# Shaping a nanobody against an S4 domain protein

The target is an RNA-binding S4 domain-containing protein from the FCB group of bacteria.

Target sequence: MRLDIFLKNTGLIKQRSEAKRACDAGRVQIGGQQAKASHAVVVGEQIHIATPSRLLDIEVLGIPERPPSRRDRRRFYRILREEYLDPYEDLSF

Starting nanobody (VHH): QLQLVESGGGLVQAGGSMRLSCAASRNILSYLLGWHRQAPGKQRELVAKIGVIKTNYADSVKGRFTISRDNTKNTVYLQMNSLKVEDTAVYYCAAYLRETKETYWGQGTQVTVSS

Here is the predicted structure of the unmutated complex.
């Protein structure tokens, strides 16, 4: 399954077009390297995801053969780390 | 420890352009990044900052300067166009890690705009 489809189907990113843009911009990484939107997702991979609202590290637990229900989405990944972002943070002291 | 190294500064004529680069020693994906500057006799001021996508600029540079980040090269850029003499300053790269509330600074690079 393509990474952009996996991200959309698991609800980690809401829309496939957004998932593709995130991959192209280097906001989705595997092993510290940019992951292509076309990357074939493998069980056991750790994926690093930066969205405007949060930073996520996940482990792939399974590959859905079809879009899962909202309740079943969490069966396909485990959250290793999650941090919510404050969009109003100031770099000034 | 995150190390930041600026490059690309120097002398440029007013109306000219210059691009500053800031190379990070570690992955920058989780950092809020920015550029500050300090002119002689003045306090250091924010020039531009960038989060995951969202950017913010000082009013004095809006429309002339563009901040960007390349997460795969762990590099932050400041494209400076239509430079003015008042843009003369030492420019510092900054990175903020929200998790630890730590700010990391580069050594600075001099930008001098001559008329």
């Amino acid at each position: 399954m393509r990474l952009d489809i996996f991200l959309k189907n698991t609800g980690l990113i809401k829309q496939r077009s957004e998932a593709k843009r995130a991959c192209d911009a280097g906001r989705v990484q595997i092993g510290g390297q940019q992951a292509k939107a076309s990357h074939a997702v493998v069980v056991g991979e750790q994926i690093h995801i930066a969205t405007p609202s949060r930073l996520l590290d996940i482990e792939v637990l399974g590959i859905p053969e079809r879009p899962p229900s909202r309740r079943d989405r969490r069966r396909f990944y485990r959250i290793l780390r999650e941090e919510y972002l404050d969009p109003y943070e100031d770099l000034s002291f | 420890q995150l190390q930041l190294v600026e490059s690309g500064g120097g002398l440029v004529q007013a109306g000219g352009s210059m691009r500053l680069s800031c190379a990070a020693s570690r992955n920058i994906l989780s950092y809020l990044l920015g550029w500050h500057r300090q002119a002689p006799g003045k306090q250091r001021e924010l020039v531009a900052k960038i989060g995951v996508i969202k950017t913010n600029y000082a009013d004095s540079v809006k429309g002339r300067f563009t901040i960007s980040r390349d997460n795969t090269k762990n590099t932050v850029y400041l494209q400076m166009n239509s430079l003015k003499v008042e843009d003369t300053a030492v420019y510092y790269c900054a990175a903020y890690l929200r998790e630890t509330k730590e700010t990391y600074w580069g050594q600075g690079t001099q930008v001098t705009v001559s008329s």

Structures and the effects of mutations are all inferred by computation, not measured. Numbering runs sequentially along each chain, not by an antibody scheme.

All three binding loops meet the target. In CDR1, Leu29 lies against target Arg27, Gln29 and Ala50. In CDR2, Val52 and Ile53 meet target Pro52, while Lys49 forms a salt bridge with target Asp90. In CDR3, Arg98 pairs with target Glu83 and Glu89. This nanobody is our initial working design, the best so far, against which a trial is judged.

## 1. Lysine 54 to arginine

This CDR2 variant is a weaker predicted binder and is dropped. Lys54 only grazes target Pro87 and Tyr88. Arginine keeps the positive charge, but the variant has no reliable pose to explain the loss.

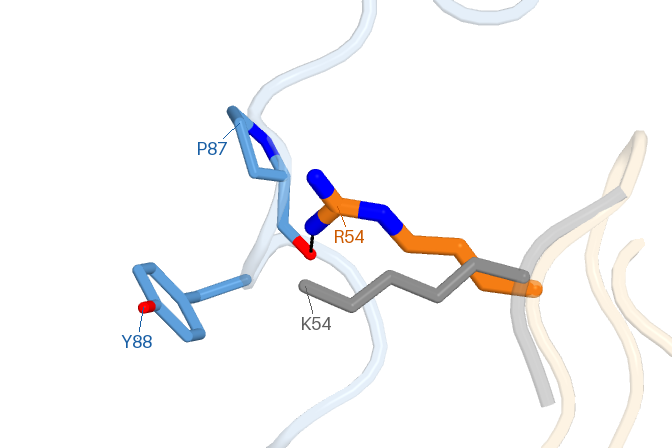
Lysine 54 (old side chain, gray) to arginine (new, orange), with target Pro87 and Tyr88 (blue). Throughout, dashed lines are the polar contacts of just the one model drawn; the discussion ignores those that don't recur across predictions.

## 2. Valine 52 to alanine

In the model, this CDR2 mutation renders the binder less sticky. Val52 rests against target Ala50, Thr51 and Pro52. The variant's placement is uncertain, but alanine, two carbons smaller, probably leaves that patch underfilled.

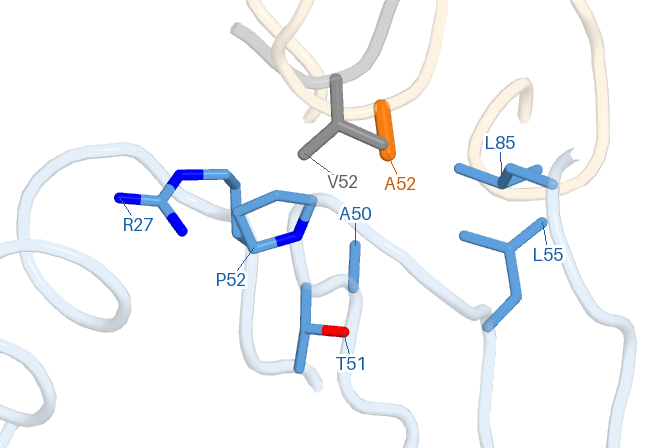
Valine 52 to alanine, with target Ala50, Thr51 and Pro52.

## 3. Leucine 29 to tyrosine

This CDR1 variant is expected to lose affinity. Leu29 covers target Arg27, Gln29 and Ala50. No dependable pose emerges with tyrosine, whose rigid ring may fit that surface less well.

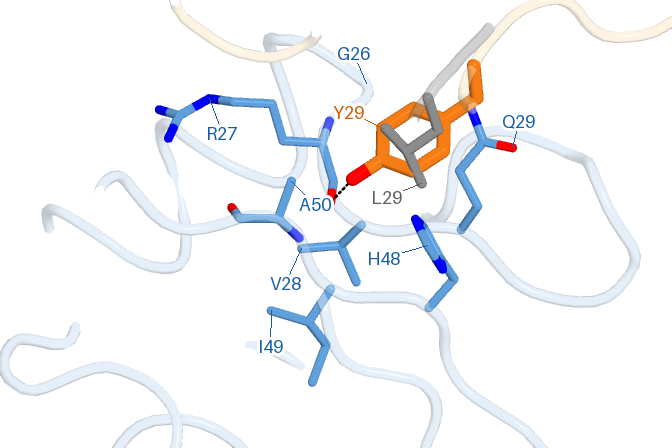
Leucine 29 to tyrosine, with target Arg27, Gln29 and Ala50.

## 4. Glycine 51 to aspartate

This CDR2 mutation is predicted to improve binding and joins the working design. Glycine makes no steady contact, whereas aspartate brushes target Leu85. Binder Arg98 gains packing against target Leu91, and binder Val52 loses contact with target Pro52. No new salt bridge appears, so the benefit may come from restraining a flexible loop.

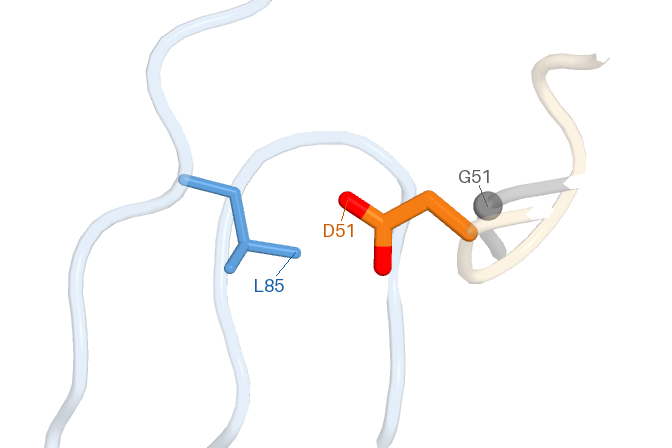
Glycine 51 to aspartate, with target Leu85.

## 5. Leucine 33 to tyrosine

Modelling suggests that this CDR1 mutation greatly loosens binding. Leu33 only skims target Phe93, too little contact to explain the loss, and the variant cannot be placed reliably. The larger ring may disturb the nanobody's own packing.

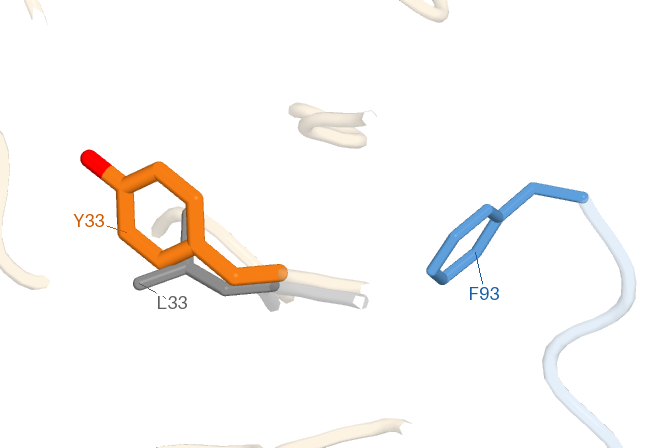
Leucine 33 to tyrosine, with target Phe93.

## 6. Leucine 32 to isoleucine

Carrying this CDR1 mutation, the binder is predicted to attach far less firmly. Leu32 nestles against target Leu91 and Phe93. The variant's pose is unresolved, but isoleucine is similarly large and hydrophobic, so its branching next to the backbone is the likely difficulty.

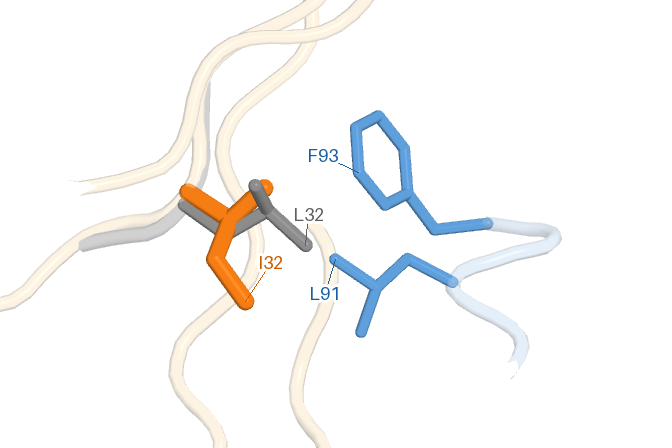
Leucine 32 to isoleucine, with target Leu91 and Phe93.

## 7. Lysine 49 to phenylalanine

This CDR2 variant is a far weaker predicted binder. Lys49 grips the target's C-terminal end through a salt bridge to Asp90, a hydrogen bond to the Leu91 backbone and packing against Phe93. Phenylalanine yields no trustworthy pose, plausibly because it can supply neither polar interaction.

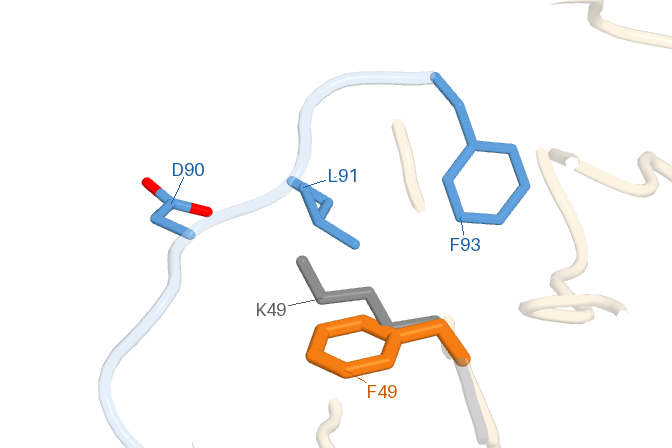
Lysine 49 to phenylalanine, overlaid on the earlier pose, with target Asp90, Leu91 and Phe93.

## 8. Lysine 49 to aspartate

Aspartate here makes the modelled binder far less sticky, so lysine stays. The geometry is uncertain, but a short acidic side chain could repel target Asp90 and fall short of target Phe93. Together, the two replacements suggest that lysine's reach and charged amino group matter.

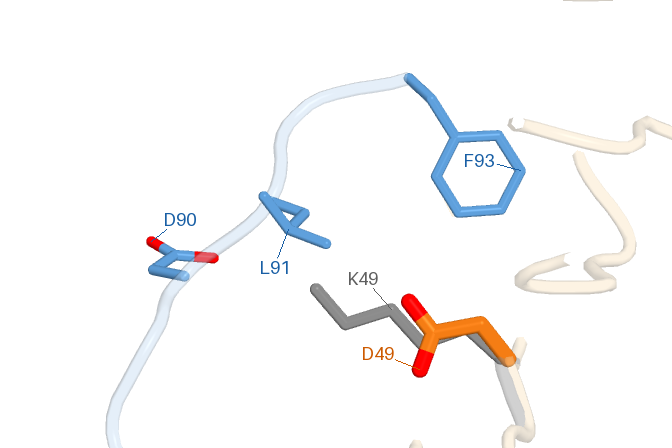
Lysine 49 to aspartate, overlaid on the earlier pose, with target Asp90, Leu91 and Phe93.

## 9. Threonine 103 to isoleucine

This CDR3 variant is expected to lose affinity. Thr103 leans on target Phe93, which might seem to invite a more hydrophobic partner. The variant has no clear pose, but threonine's smaller size or its hydroxyl may matter.

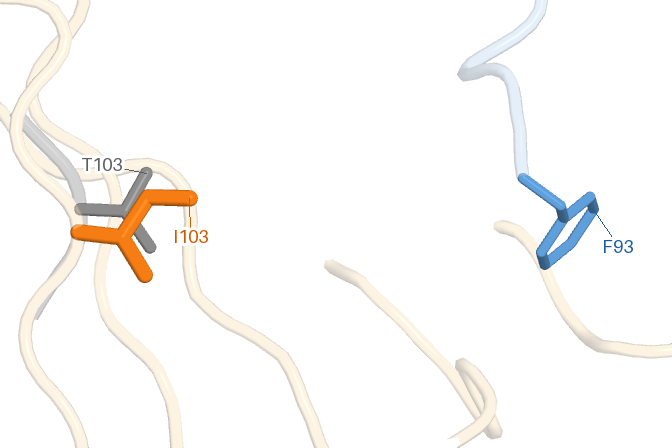
Threonine 103 to isoleucine, with target Phe93.

## 10. Threonine 100 to valine

This CDR3 mutation is predicted to impair binding. Thr100 has no steady target contact and the variant cannot be confidently positioned, so contacts offer no explanation. Exchanging a hydroxyl for a methyl might alter the loop's shape.

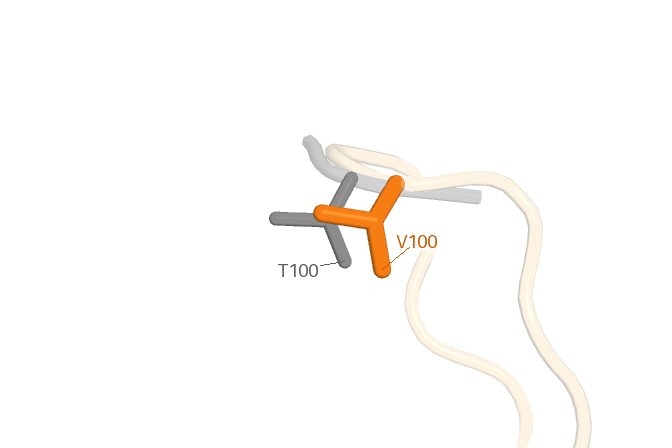
Threonine 100 to valine, with no target residue close enough to draw.

## 11. Serine 30 to lysine

The modelled complex suggests that this CDR1 mutation greatly tightens binding, and it is kept alongside Asp51. Serine hardly reaches target Leu55. Lysine lies against that leucine and forms a salt bridge with target Asp57, which apparently outweighs the like charge of nearby target Arg81. Binder framework residue Asn71 also regains its starting contact with target Gly26.

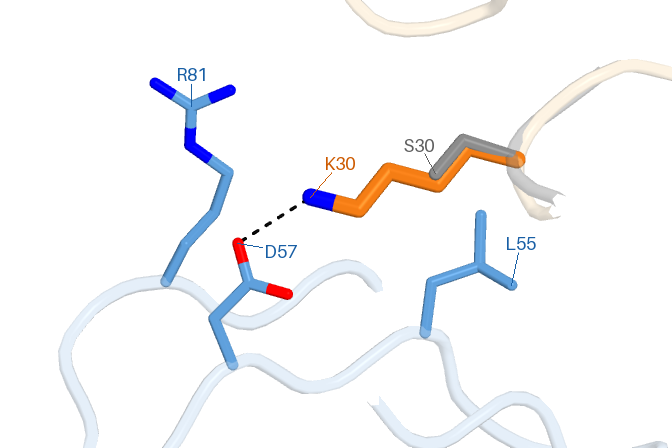
Serine 30 to lysine, with target Leu55, Asp57 and Arg81.

## 12. Lysine 54 to arginine

With this CDR2 mutation, the binder is now predicted to attach more firmly, and Arg54 is kept. Lysine hydrogen-bonds to the backbone of target Pro87, whereas arginine packs against that proline. The same mutation lost in trial 1, before Asp51 and Lys30 were present, so its value appears to depend on the surrounding design.

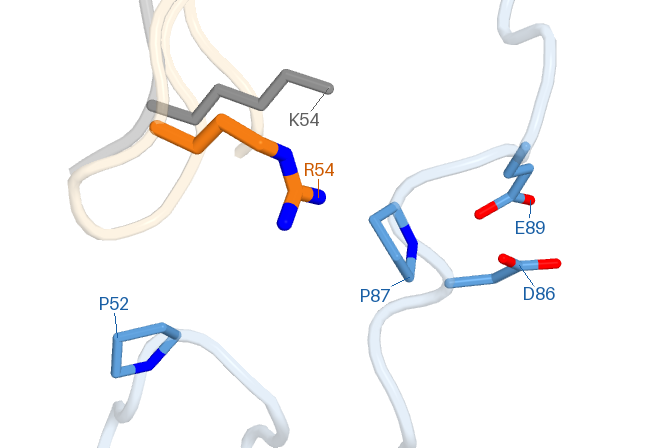
Lysine 54 to arginine, with target Pro52, Asp86, Pro87 and Glu89.

## 13. Leucine 29 to isoleucine

This CDR1 variant is a weaker predicted binder than the working design. Both side chains touch target Arg27, Gln29, His48 and Ala50, and binder Asn71 even gains a hydrogen bond to the backbone of target Gly26. The contacts do not explain the loss, which may reflect finer differences in shape.

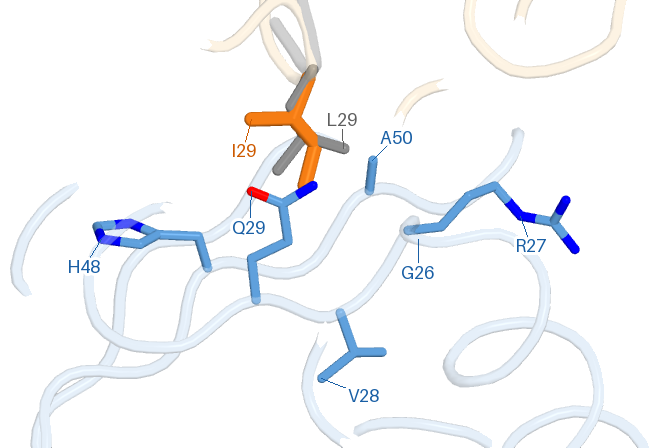
Leucine 29 to isoleucine, with target Arg27, Gln29, His48 and Ala50.

## 14. Leucine 29 to tryptophan

Tryptophan here renders the binder far less sticky in the model. It still meets target Gln29, His48 and Ala50 but loses Arg27. Neighbouring binder Lys30 also parts from target Leu55, Asp57 and Arg81, giving up its salt bridge. The bulky ring probably displaces this stretch of CDR1.

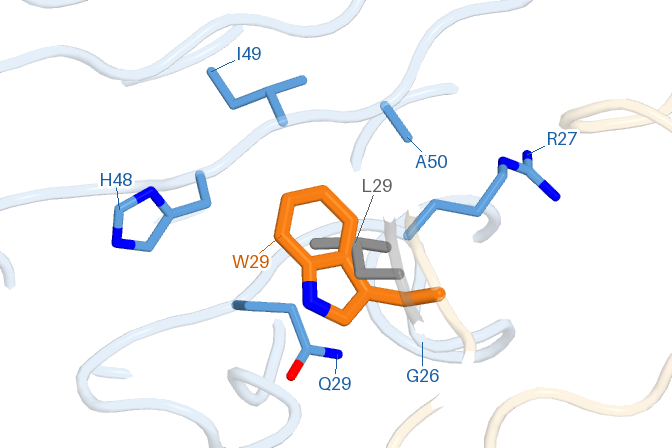
Leucine 29 to tryptophan, with target Arg27, Gln29, His48 and Ala50.

## 15. Threonine 103 to phenylalanine

This CDR3 variant is expected to lose affinity. Phenylalanine meets target Phe93, as threonine does, and gains no new partner. Since isoleucine also lost here, a small polar residue seems preferable to a larger hydrophobic one.

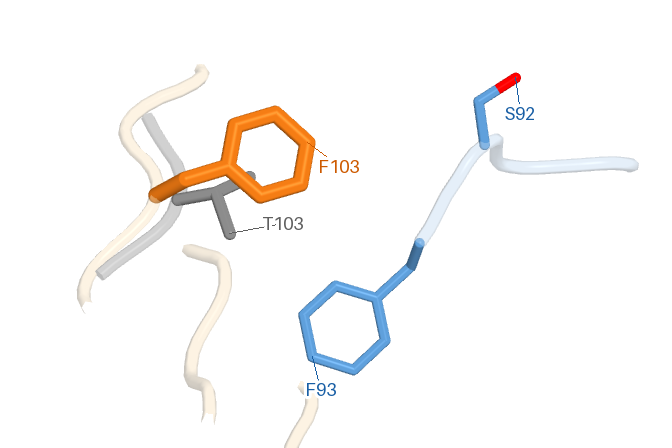
Threonine 103 to phenylalanine, with target Ser92 and Phe93.

## 16. Asparagine 27 to aspartate

This CDR1 mutation is computed to impair binding. Asn27 hydrogen-bonds to target Gln29 and the backbone of target Gly32, whereas aspartate merely grazes them. The shapes are nearly identical, so losing the amide's hydrogen-bond donor is a likely cause.

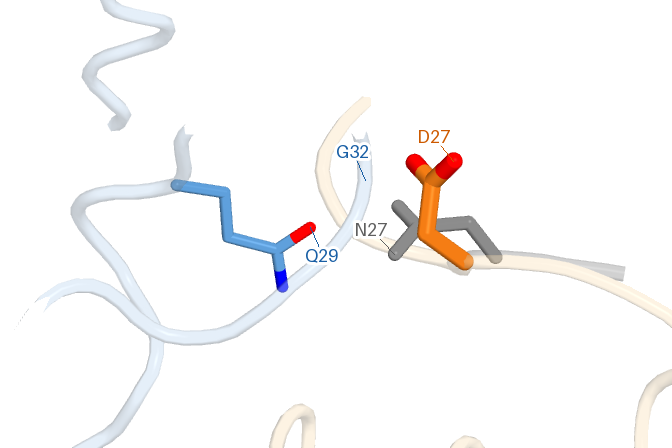
Asparagine 27 to aspartate, with target Gln29 and Gly32.

## 17. Glycine 34 to isoleucine

Modelling suggests that this mutation at the end of CDR1 tightens binding, and it enters the working design. Glycine lightly touches target Phe93, while isoleucine has no steady target contact, so the benefit is probably indirect.

Binder Leu32 now packs against target Asp90, binder Lys49 hydrogen-bonds to that residue's backbone, and binder Leu46 meets target Phe93. In exchange, binder Leu32 and Ala94 release Phe93, and binder Tyr96 leaves target Leu91. The added bulk may reseat the target's C-terminal end.

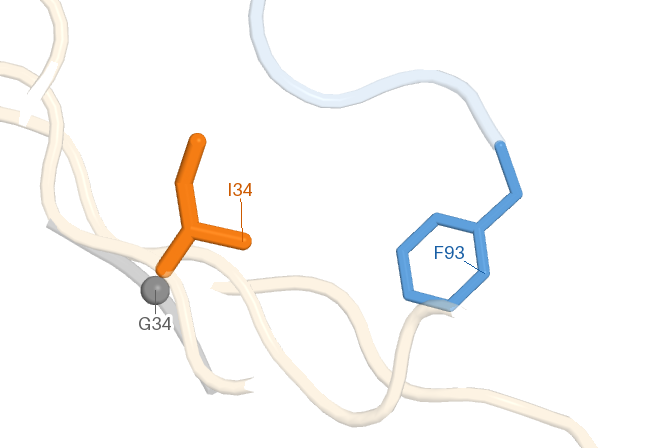
Glycine 34 to isoleucine, with target Phe93.

## 18. Arginine 54 to tyrosine

Carrying this CDR2 mutation, the binder is predicted to attach far less firmly, so arginine stays. In the working design, Arg54 hydrogen-bonds to the backbone of target Pro52 and lies against target Pro52, Pro87 and Leu91. Tyrosine gives no reliable pose, perhaps because a stiff ring cannot follow arginine's path.

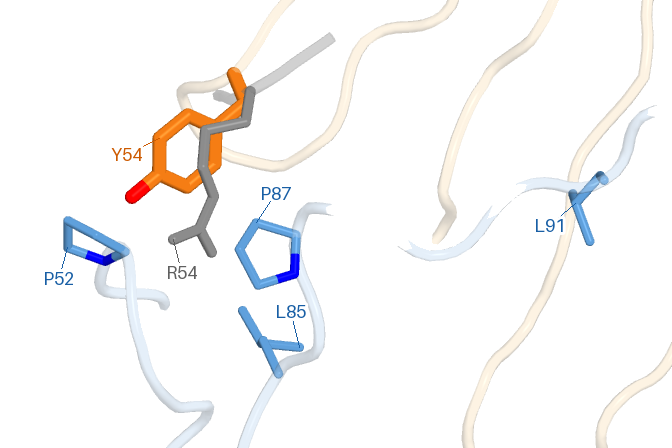
Arginine 54 to tyrosine, with target Pro52, Leu85, Pro87 and Leu91.

## What the target asks of a binder

The best design comes from trial 17 and is predicted to bind far better than the start. It combines serine 30 to lysine, glycine 34 to isoleucine, glycine 51 to aspartate and lysine 54 to arginine.

Final sequence: QLQLVESGGGLVQAGGSMRLSCAASRNILKYLLIWHRQAPGKQRELVAKIDVIRTNYADSVKGRFTISRDNTKNTVYLQMNSLKVEDTAVYYCAAYLRETKETYWGQGTQVTVSS

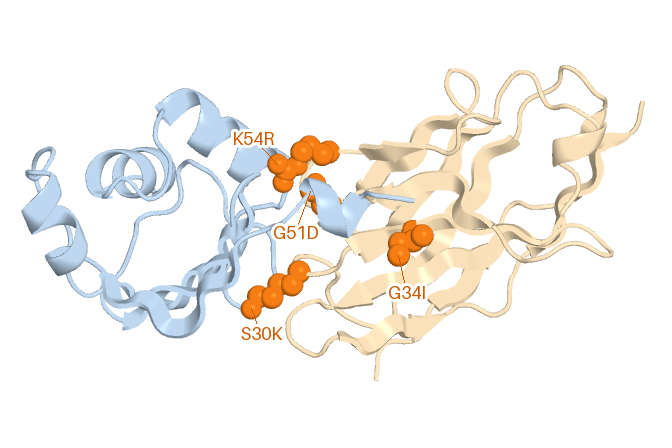
The final complex, with the target pale blue, the binder pale orange and the changed side chains as orange spheres.

In CDR1, the predictions favor a hydrogen-bonding amide at 27, leucine at 29 against target Arg27, Gln29, His48 and Ala50, and a long positive side chain at 30 to reach target Asp57. In CDR2, they favor aspartate over glycine at 51, valine over alanine at 52 and, with Lys30 and Asp51 present, arginine at 54 against target Pro52 and Pro87.

Around the target's C-terminal end, Asp90 to Phe93, they favor binder Leu32 for packing and Lys49 for polar bonds, with Ile34 apparently helping indirectly. Binder Arg98 forms salt bridges with target Glu83, Glu89 and Asp90, and binder Glu99 with target Arg81, though neither position was varied.

The predictions disfavor aromatic replacements at binder positions 29, 33, 49, 54 and 103, aspartate at 27 or 49, and hydrophobic substitutes for Thr100 or Thr103. Even isoleucine for leucine is unfavorable at 29 and 32, where side-chain shape appears to matter as well as hydrophobicity.